The target is a thioredoxin H1-like protein from Proteaceae.

Target sequence: MAGQVIICSNQSHWENNKNSGKVMAFFTAPWSGQAHKLSPTVRDLAMEYPSIKVLQLDMRHFESLANTMKVEAAPAFLFLKDGKQITKLDYAKPEQLYDTMEQLQGYINLIISSIWGGGFVLVSY

Starting binder sequence: DEKSIIKEVKELGKEFLKKLKEKIETADEEDKEKLMDLFENMKDDFKYALKQFDDGKLDVEDLKEFAKFLEKMIEKL

Predicted structure:
């Protein structure tokens, strides 16, 4: 649902949401005070960037995925476009999250940008 | 039991922070900043987890999972 944090309950839910469009995946754990402190910011990001799906994953239920993605501690944030990881942040400050969401919102395919050496200015609202 | 898992979590947390401090001392400047941030964040998270358990917001199974997580983190250091 656009504008809300989507809680992923299992691997199928993750797979169904990660493969199309722009995604921010928020890894949490119930013992993580840093993840708890960032939860309001993540909710605000979901509302402010409705074109980006915001997913929440509890590391206890996604151990295999976390290992594959080198997510070693909560909080961690994966940023994806069409199922491909663009960047990862660990223990991010709110400012870093906003900066990265702005870049993802305006992101165009790197292949097109690389071929033309700077063709478009990314501006998105 | 409850007393046993609390002791285990505290011992694992202490071991993790000790090993992390040692890694910080030998890290280059770029890695050192990241490791120091991890050190402070993990220190805060230990306090948070124990407080959440004391407040009844975490149960014994949650602390067991936290202990498993700490064991994995120690192994990767």
């Amino acid at each position: 649902m656009a504008g809300q944090v989507i809680i992923c309950s299992n691997q199928s839910h993750w797979e169904n949401n990660k493969n199309s469009g722009k995604v921010m995946a928020f890894f949490t754990a119930p013992w993580s005070g840093q993840a708890h402190k960032l939860s309001p910011t993540v909710r605000d990001l979901a509302m402010e960037y409705p074109s980006i799906k915001v997913l929440q994953l509890d590391m206890r239920h996604f151990e295999s995925l976390a290992n594959t993605m080198k997510v070693e501690a909560a909080p961690a944030f994966l940023f994806l476009k069409d199922g491909k990881q663009i960047t990862k942040l660990d223990y991010a400050k709110p400012e870093q999250l906003y900066d990265t969401m702005e870049q993802l919102q305006g992101y165009i395919n790197l292949i097109i940008s690389s071929i033309w050496g700077g063709g478009f200015v990314l501006v998105s609202y | 039991d409850e007393k046993s898992i609390i002791k285990e979590v505290k011992e694992l947390g202490k071991e993790f922070l000790k090993k992390l401090k040692e890694k910080i001392e030998t890290a280059d400047e770029e890695d050192k900043e990241k490791l120091m941030d991890l050190f402070e964040n993990m220190k805060d998270d230990f306090k948070y987890a124990l407080k959440q358990f004391d407040d009844g917001k975490l149960d014994v199974e949650d602390l067991k999972e936290f202990a498993k997580f700490l064991e994995k983190m120690i192994e990767k250091l």

No binder here has been made or tested; all structures and binding effects are computed predictions.

## Trial 1: positions 58 and 72

What is the call on Leu58→Gln/Lys72→Trp: keep, cut or indifferent? Cut; predicted binding worsens. In the starting design, the binder's loop residue Leu58 rests against target Pro30, and its Lys72, on helix 3, forms a salt bridge with target Glu63. The replacements make the first polar and strip the second of its charge. Either could be costly, but the variant has no reliable bound structure to examine. The starting design remains the incumbent, the best so far.

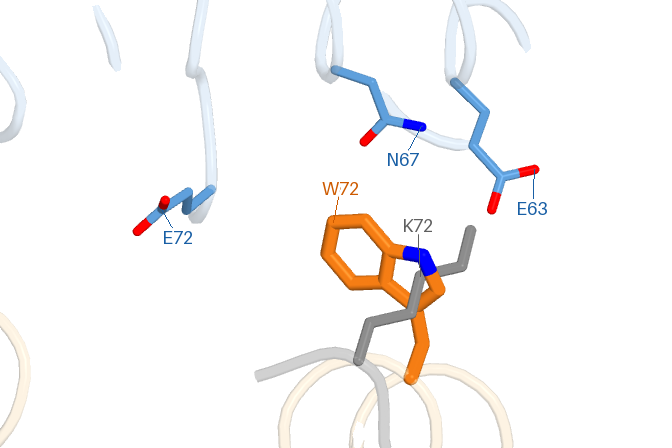
Lys72→Trp near target Glu63, Asn67 and Glu72, with the old side chain gray, the new one orange and the target's residues blue. The close-ups each come from a single predicted structure, whose polar contacts are dashed; the text follows the consensus of the predictions, so the two can differ.

## Trial 2: positions 45, 49 and 69

Does Asp45→Asn/Ala49→Leu/Phe69→Leu make the binder stickier? No, it is predicted to be less sticky. On binder helix 2, Asp45 hydrogen-bonds to the backbone of target Gly33 and Gln34, while Ala49 lies against target Trp31. The binder's Phe69, on helix 3, meets Trp31 and the target's Ala73. Reshaping two neighbors of that tryptophan may spoil its fit, though the variant's placement is uncertain and no one replacement can be blamed.

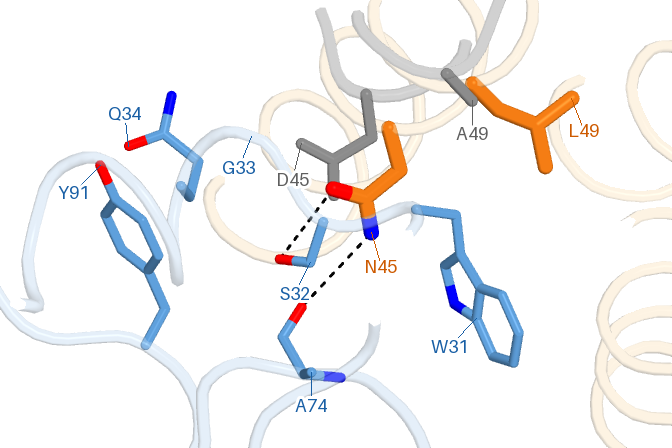
Asp45→Asn and Ala49→Leu, with target Trp31, Ser32, Gly33 and Gln34.

## Trial 3: position 48

Would the binder bind better or worse after Tyr48→Ile? Worse, by prediction. The binder's Tyr48, on helix 2, spreads across target Trp31, Ser32, Gly33 and His36. Isoleucine is hydrophobic, but it is shorter and branched, and probably cannot cover that stretch as a flat ring does. The variant finds no dependable position on the target, and tyrosine stays.

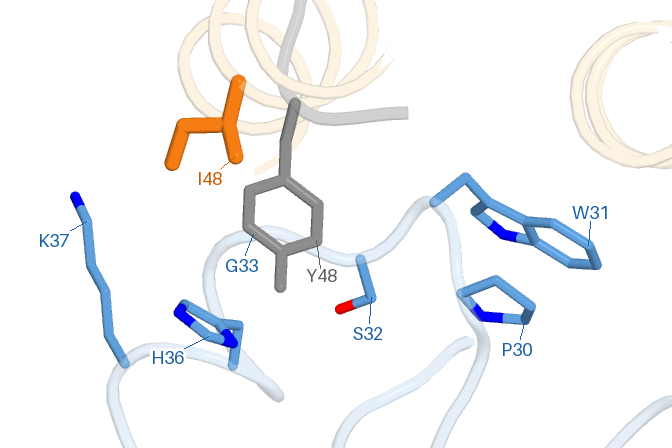
Tyr48→Ile beside target Trp31, Ser32, Gly33 and His36.

## Trial 4: position 62

Weaker or stronger: the binder with Asp62→Ala? Stronger, in the prediction. Asp62, on binder helix 3, forms a salt bridge with target Arg60, whereas alanine only grazes Arg60 and target Trp31. The contacts alone do not explain the gain. Exposed salt bridges are often worth little, and alanine suits a helix better than aspartate, so the exchange may pay for itself. This variant becomes the incumbent.

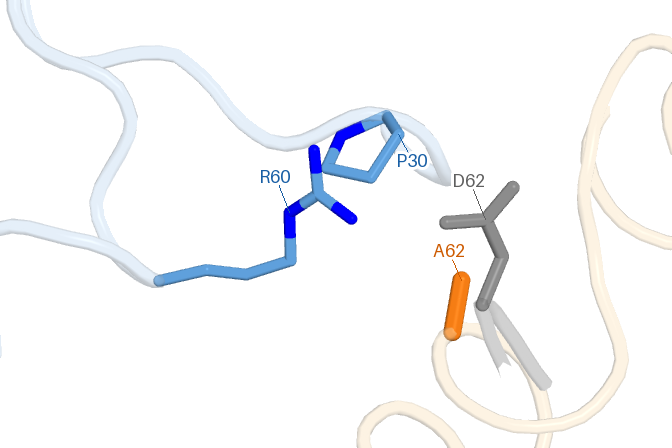
Asp62→Ala, with target Pro30 and Arg60.

## Trial 5: positions 48 and 76

Does Tyr48→Glu/Lys76→Tyr compromise recognition of the target? Yes, predicted recognition is severely compromised, and no trustworthy complex emerges. The binder's Lys76, on helix 3, only brushes target Glu72, while its Tyr48 covers the patch around target Trp31. Trading that ring for a carboxylate looks the likelier cause, although the two replacements are not separated. Neither is kept.

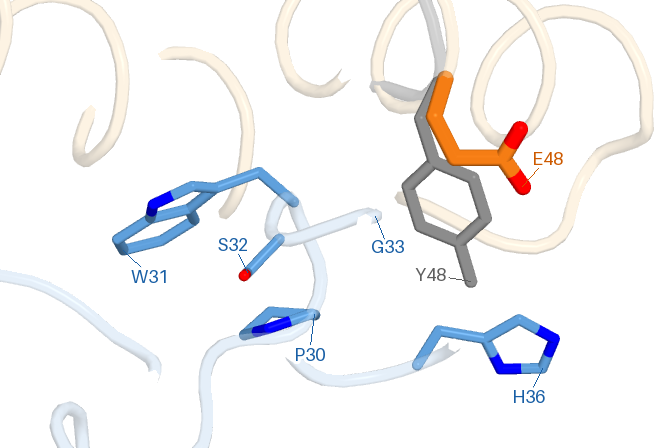
Tyr48→Glu laid onto the earlier design's pose, with target Trp31, Ser32, Gly33 and His36.

## Trial 6: positions 44, 48 and 66

Would you keep the Asp44→Lys/Tyr48→Leu/Phe66→Leu variant or drop it? Drop it; predicted binding suffers badly. The binder's Asp44, on helix 2, hydrogen-bonds to target Gln34 and pairs with target Lys37, so a lysine here would face a like charge. The binder also loses two rings that lie against target Trp31, Tyr48 and helix 3's Phe66. Any of these could contribute, and the new contacts cannot be modelled with confidence.

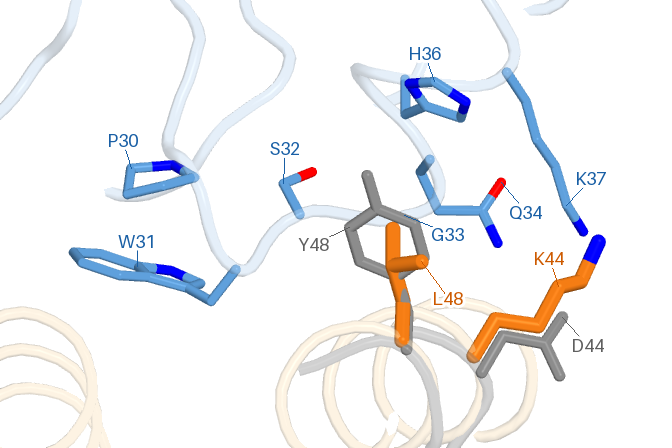
Tyr48→Leu and Asp44→Lys laid onto the earlier design's pose, with target Trp31, Gln34, His36 and Lys37.

## Trial 7: positions 58 and 69

Keep, cut or indifferent: what is the call on Leu58→Met/Phe69→His? Keep; predicted binding improves. In the binder's loop, Leu58 reaches target Pro30, and the longer, flexible methionine reaches target Trp31 as well. On binder helix 3, Phe69 leans on target Ala73; histidine instead lies against Trp31 and hydrogen-bonds to the backbone of target Glu72. A ring with polar nitrogens can do both jobs, which phenylalanine cannot. The credit cannot be divided, and both replacements enter the new incumbent.

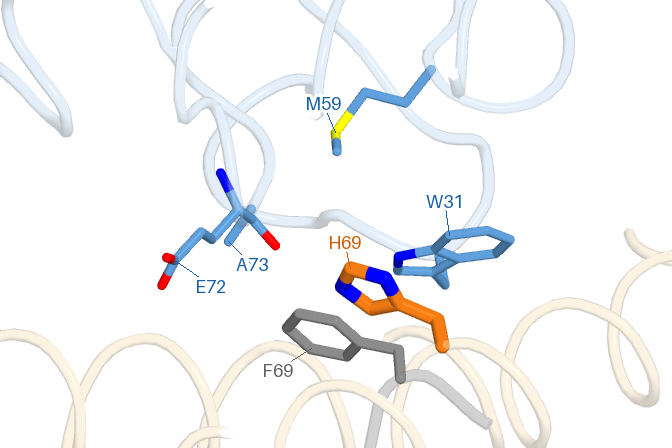
Phe69→His among target Trp31, Met59, Glu72 and Ala73.

## Trial 8: position 76

Is the binder stickier with Lys76→Arg? No, it is predicted to be about equally sticky. Lys76, near the end of binder helix 3, makes glancing contact with target Asn67 and Glu72. Arginine keeps the positive charge and settles more fully against Glu72, but this peripheral contact seems to add little. The incumbent keeps its lysine.

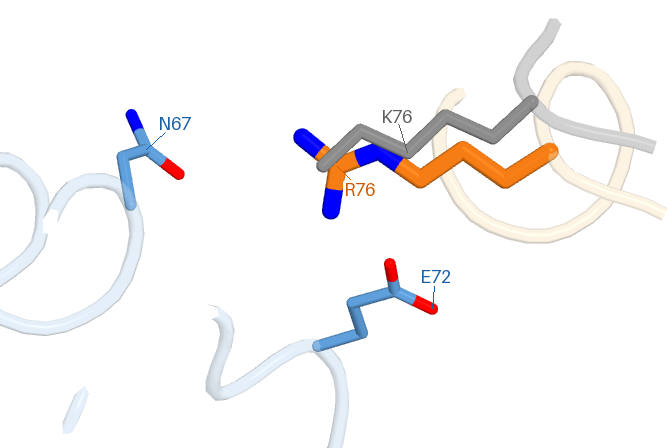
Lys76→Arg, with target Asn67 and Glu72.

## Trial 9: position 58

Does the binder bind better or worse after Met58→Phe? Neither; predicted binding is similar. Both side chains reach from the binder's loop to target Pro30 and Trp31, suggesting that either hydrophobic shape will serve. Elsewhere, the binder's Asp45 gains contact with Trp31 but loses target Ser32 and its hydrogen bond to the target's Gly33 backbone, and binder Asn41 parts from target Gln34. With no net gain, methionine stays.

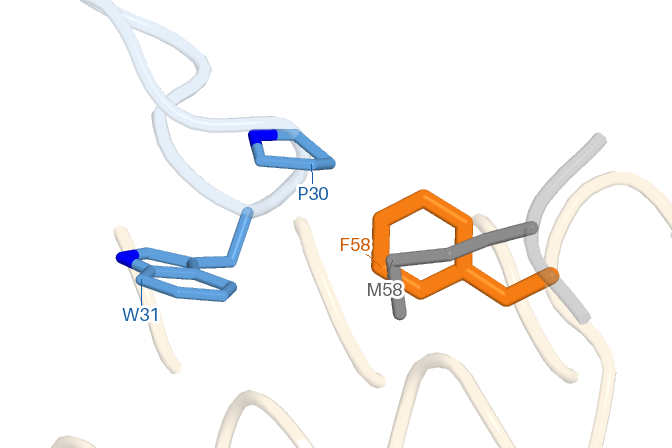
Met58→Phe beside target Pro30 and Trp31.

## Trial 10: positions 45, 58 and 69

Is the binder weaker or stronger with Asp45→Lys/Met58→Trp/His69→Asp? Much weaker, as predicted, with no credible placement on the target. The binder's Asp45 accepts hydrogen bonds from the backbone of target Gly33 and Gln34, which a lysine side chain cannot do. Tryptophan adds bulk where binder Met58 meets target Pro30, and aspartate removes the binder's His69 ring from target Trp31. Each is a plausible cause, and all three are discarded.

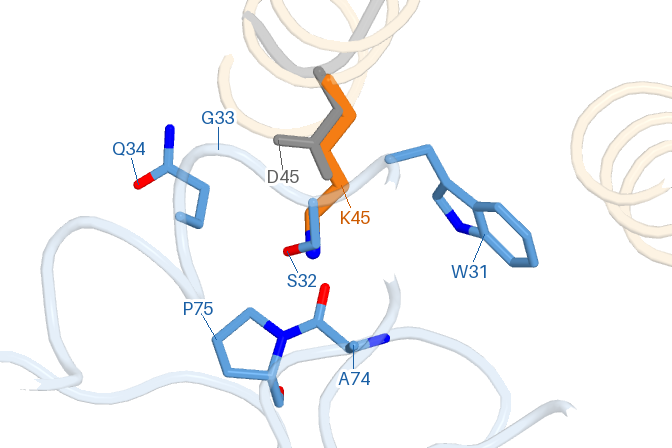
Asp45→Lys laid onto the earlier design's pose, with target Trp31, Ser32, Gly33 and Gln34.

## Trial 11: positions 37, 45 and 62

Is recognition of the target compromised by Asp37→Lys/Asp45→Tyr/Ala62→Glu? Yes, heavily, according to the prediction. The binder's Asp37, on helix 2, has no consistent partner on the target, and its Ala62 only skims target Trp31 and Arg60. Its Asp45, however, sits close against target Ser32 and the backbone that follows, where a tyrosine may not fit. Crowding is only a guess, since the variant's structure is uncertain and the replacements come together. The incumbent stands.

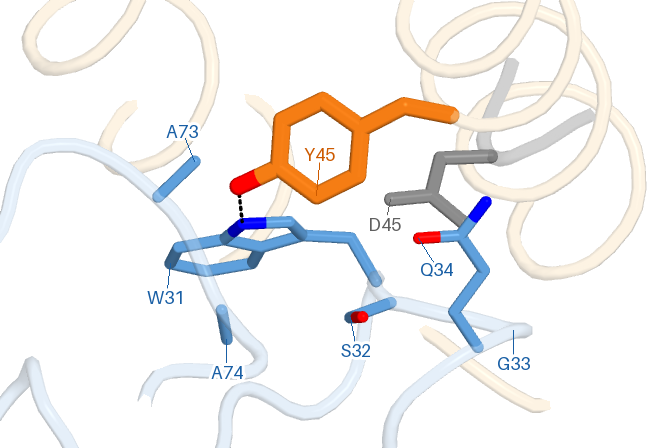
Asp45→Tyr, with target Trp31, Ser32, Gly33, Gln34 and Ala74.

## Trial 12: position 48

Would you keep or drop the Tyr48→Ala variant? Drop it; predicted binding falls sharply. Alanine removes the binder's whole ring from target Trp31, Ser32, Gly33 and His36, and no convincing bound arrangement remains. Because nothing else changes, this is direct evidence that the modelled interface depends on the tyrosine side chain.

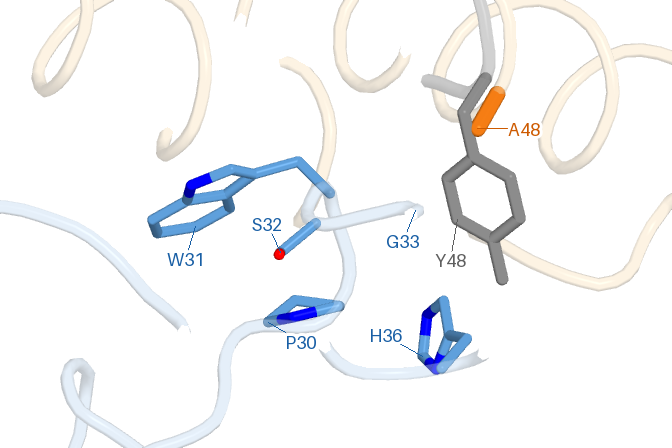
Tyr48→Ala, with target Trp31, Ser32, Gly33 and His36.

## Trial 13: position 48

What is the call on Tyr48→Ile in the present incumbent: keep, cut or indifferent? Cut; predicted binding worsens greatly, again without a reliable complex. The replacements adopted since trial 3 do not make up for the binder's lost ring over target Trp31 and His36. Isoleucine, leucine, glutamate and alanine have all appeared here in losing variants, which suggests a need for a broad aromatic face rather than hydrophobicity alone.

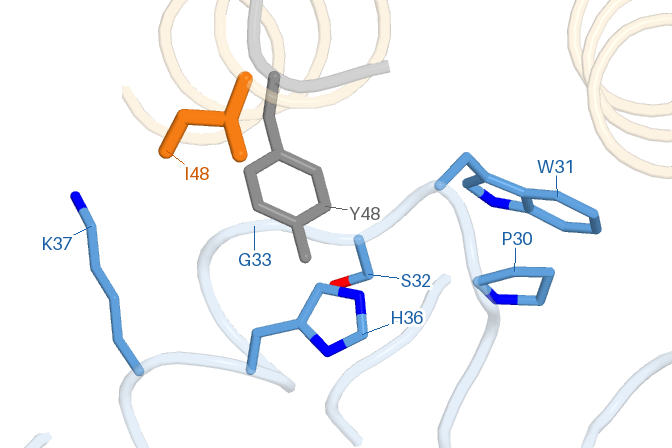
Tyr48→Ile near target Pro30, Trp31, Ser32, Gly33 and His36.

## Trial 14: position 45

Does Asp45→Ser make the binder stickier? Yes, it is predicted to be much stickier. The binder's Asp45 touches target Ser32 and hydrogen-bonds to the backbone of target Gly33 and Gln34. Serine gives these up and nestles against target Trp31, while binder Asn41 gains a hydrogen bond to Gln34.

Burying a carboxylate means stripping away its water, and those backbone bonds may not repay the cost. A small, neutral side chain may also let the helix seat better, which would fit the losing variants that carry the larger asparagine, lysine or tyrosine here. The Ser45 design becomes the incumbent.

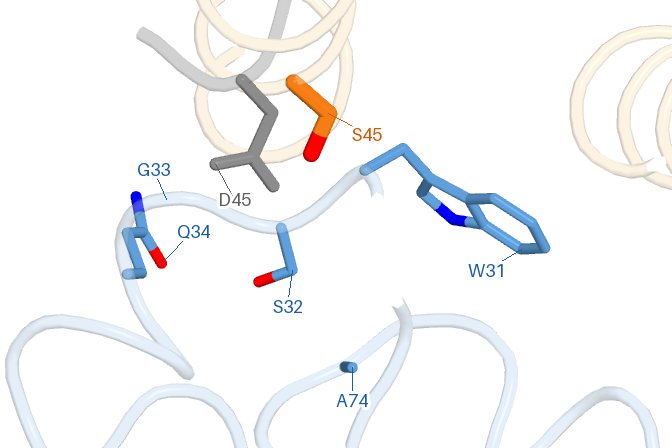
Asp45→Ser, with target Trp31, Ser32, Gly33, Gln34 and Ala74.

## Trial 15: position 47

Would binding be better or worse after Lys47→Glu? Neither; it is expected to be similar. Although this position on binder helix 2 is next to Tyr48, neither lysine nor glutamate makes lasting contact with the target. That probably explains why reversing the charge matters so little. The incumbent is unchanged.

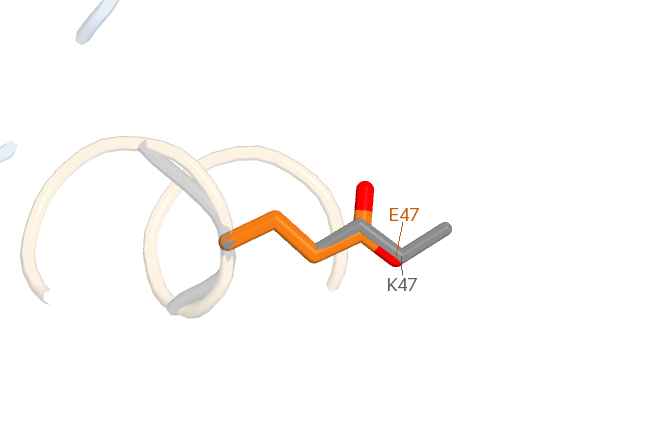
Lys47→Glu, with no target residue close enough to be drawn.

## Trial 16: positions 37, 65 and 76

Weaker or stronger: the binder with Asp37→Ala/Glu65→Asp/Lys76→Arg? Stronger, by prediction. The binder's Asp37 now lies against target Tyr91, and alanine keeps that contact without putting a charge beside the ring. On binder helix 3, the shorter Asp65 preserves Glu65's salt bridge with target Arg60. Arg76 trades the binder lysine's hydrogen bond to target Asn67 for a salt bridge with target Glu72.

Arginine alone makes no clear difference in trial 8, though in an earlier design, so the gain belongs to the set. All three are carried forward.

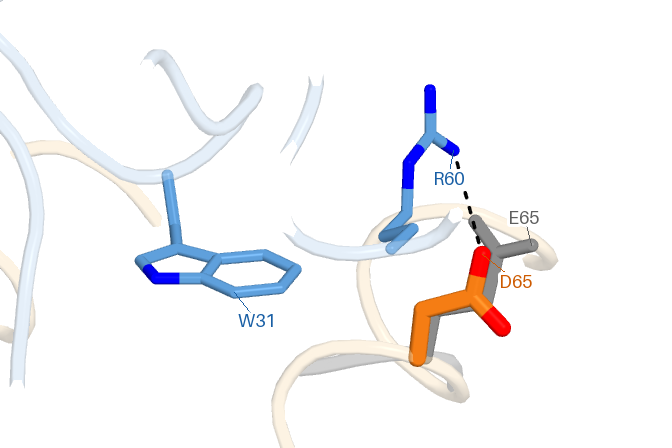
Glu65→Asp, with target Trp31 and Arg60.

## Trial 17: position 66

Does Phe66→Tyr compromise recognition of the target? No, predicted recognition is essentially unaffected. Either ring on binder helix 3 rests against target Trp31. The variant loses binder Tyr48's contact with target His36, along with the bonds from binder His69 and Arg76 to target Glu72, and the contacts do not explain why this costs so little. Phenylalanine stays.

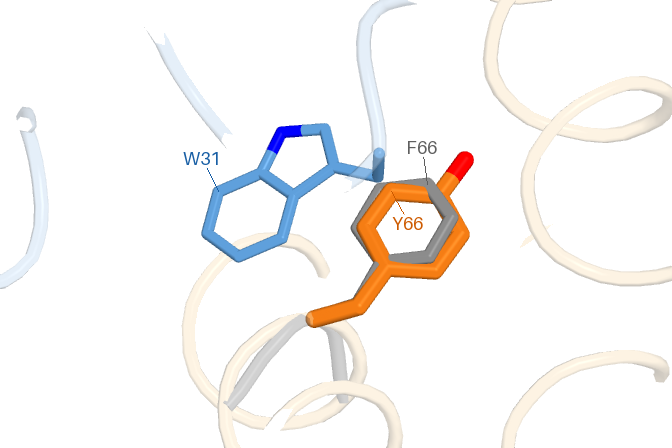
Phe66→Tyr beside target Trp31.

## The resulting design

The best design is the incumbent from trial 16, carrying Asp37→Ala/Asp45→Ser/Leu58→Met/Asp62→Ala/Glu65→Asp/Phe69→His/Lys76→Arg. It is predicted to bind far better than the start, with a confidently modelled interface.

Final binder sequence: DEKSIIKEVKELGKEFLKKLKEKIETADEEDKEKLMALFENMKDSFKYALKQFDDGKMDVEALKDFAKHLEKMIERL

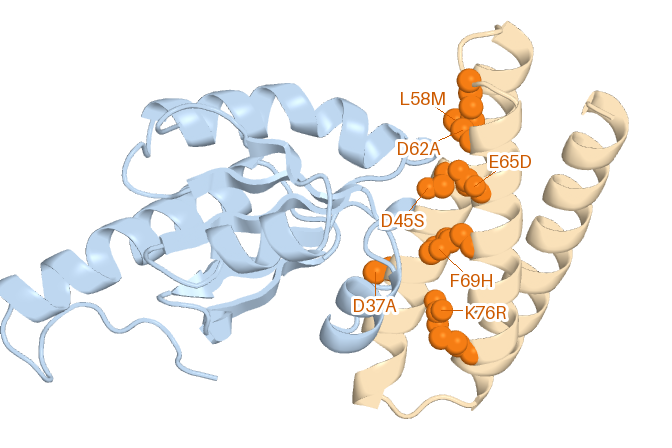
The whole final complex, with the target pale blue, the binder pale orange and the side chains that differ from the start as orange spheres.

## What does this target want from a binder?

The predictions favor a snug, uncharged pocket around target Trp31, built from binder Ser45, Tyr48, Ala49, Met58, Phe66 and His69. Tyr48 is the best-supported anchor, and a small, neutral residue at 45 gives the largest predicted gain. Binder position 58 accepts methionine or phenylalanine, and 66 accepts phenylalanine or tyrosine. Histidine at 69, adopted together with Met58, offers both a ring and a hydrogen bond to the target's Glu72 backbone.

Around that pocket, the favored design has alanines at binder positions 37 and 62, against target Tyr91 and Pro30. Binder Asn41 hydrogen-bonds to the backbone of target Ala74, and binder Asp44 to target Gln34. Complementary charges line the edge: binder Asp65 with target Arg60, binder Lys72 with target Glu63, and binder Arg76 with target Glu72.

The predictions argue against losing the ring at binder position 48 and against charge or, less certainly, bulk at 45. They also discourage keeping a polar contact for its own sake, since binder Asp45 and Asp62 both make such contacts and predicted binding improves when each is replaced.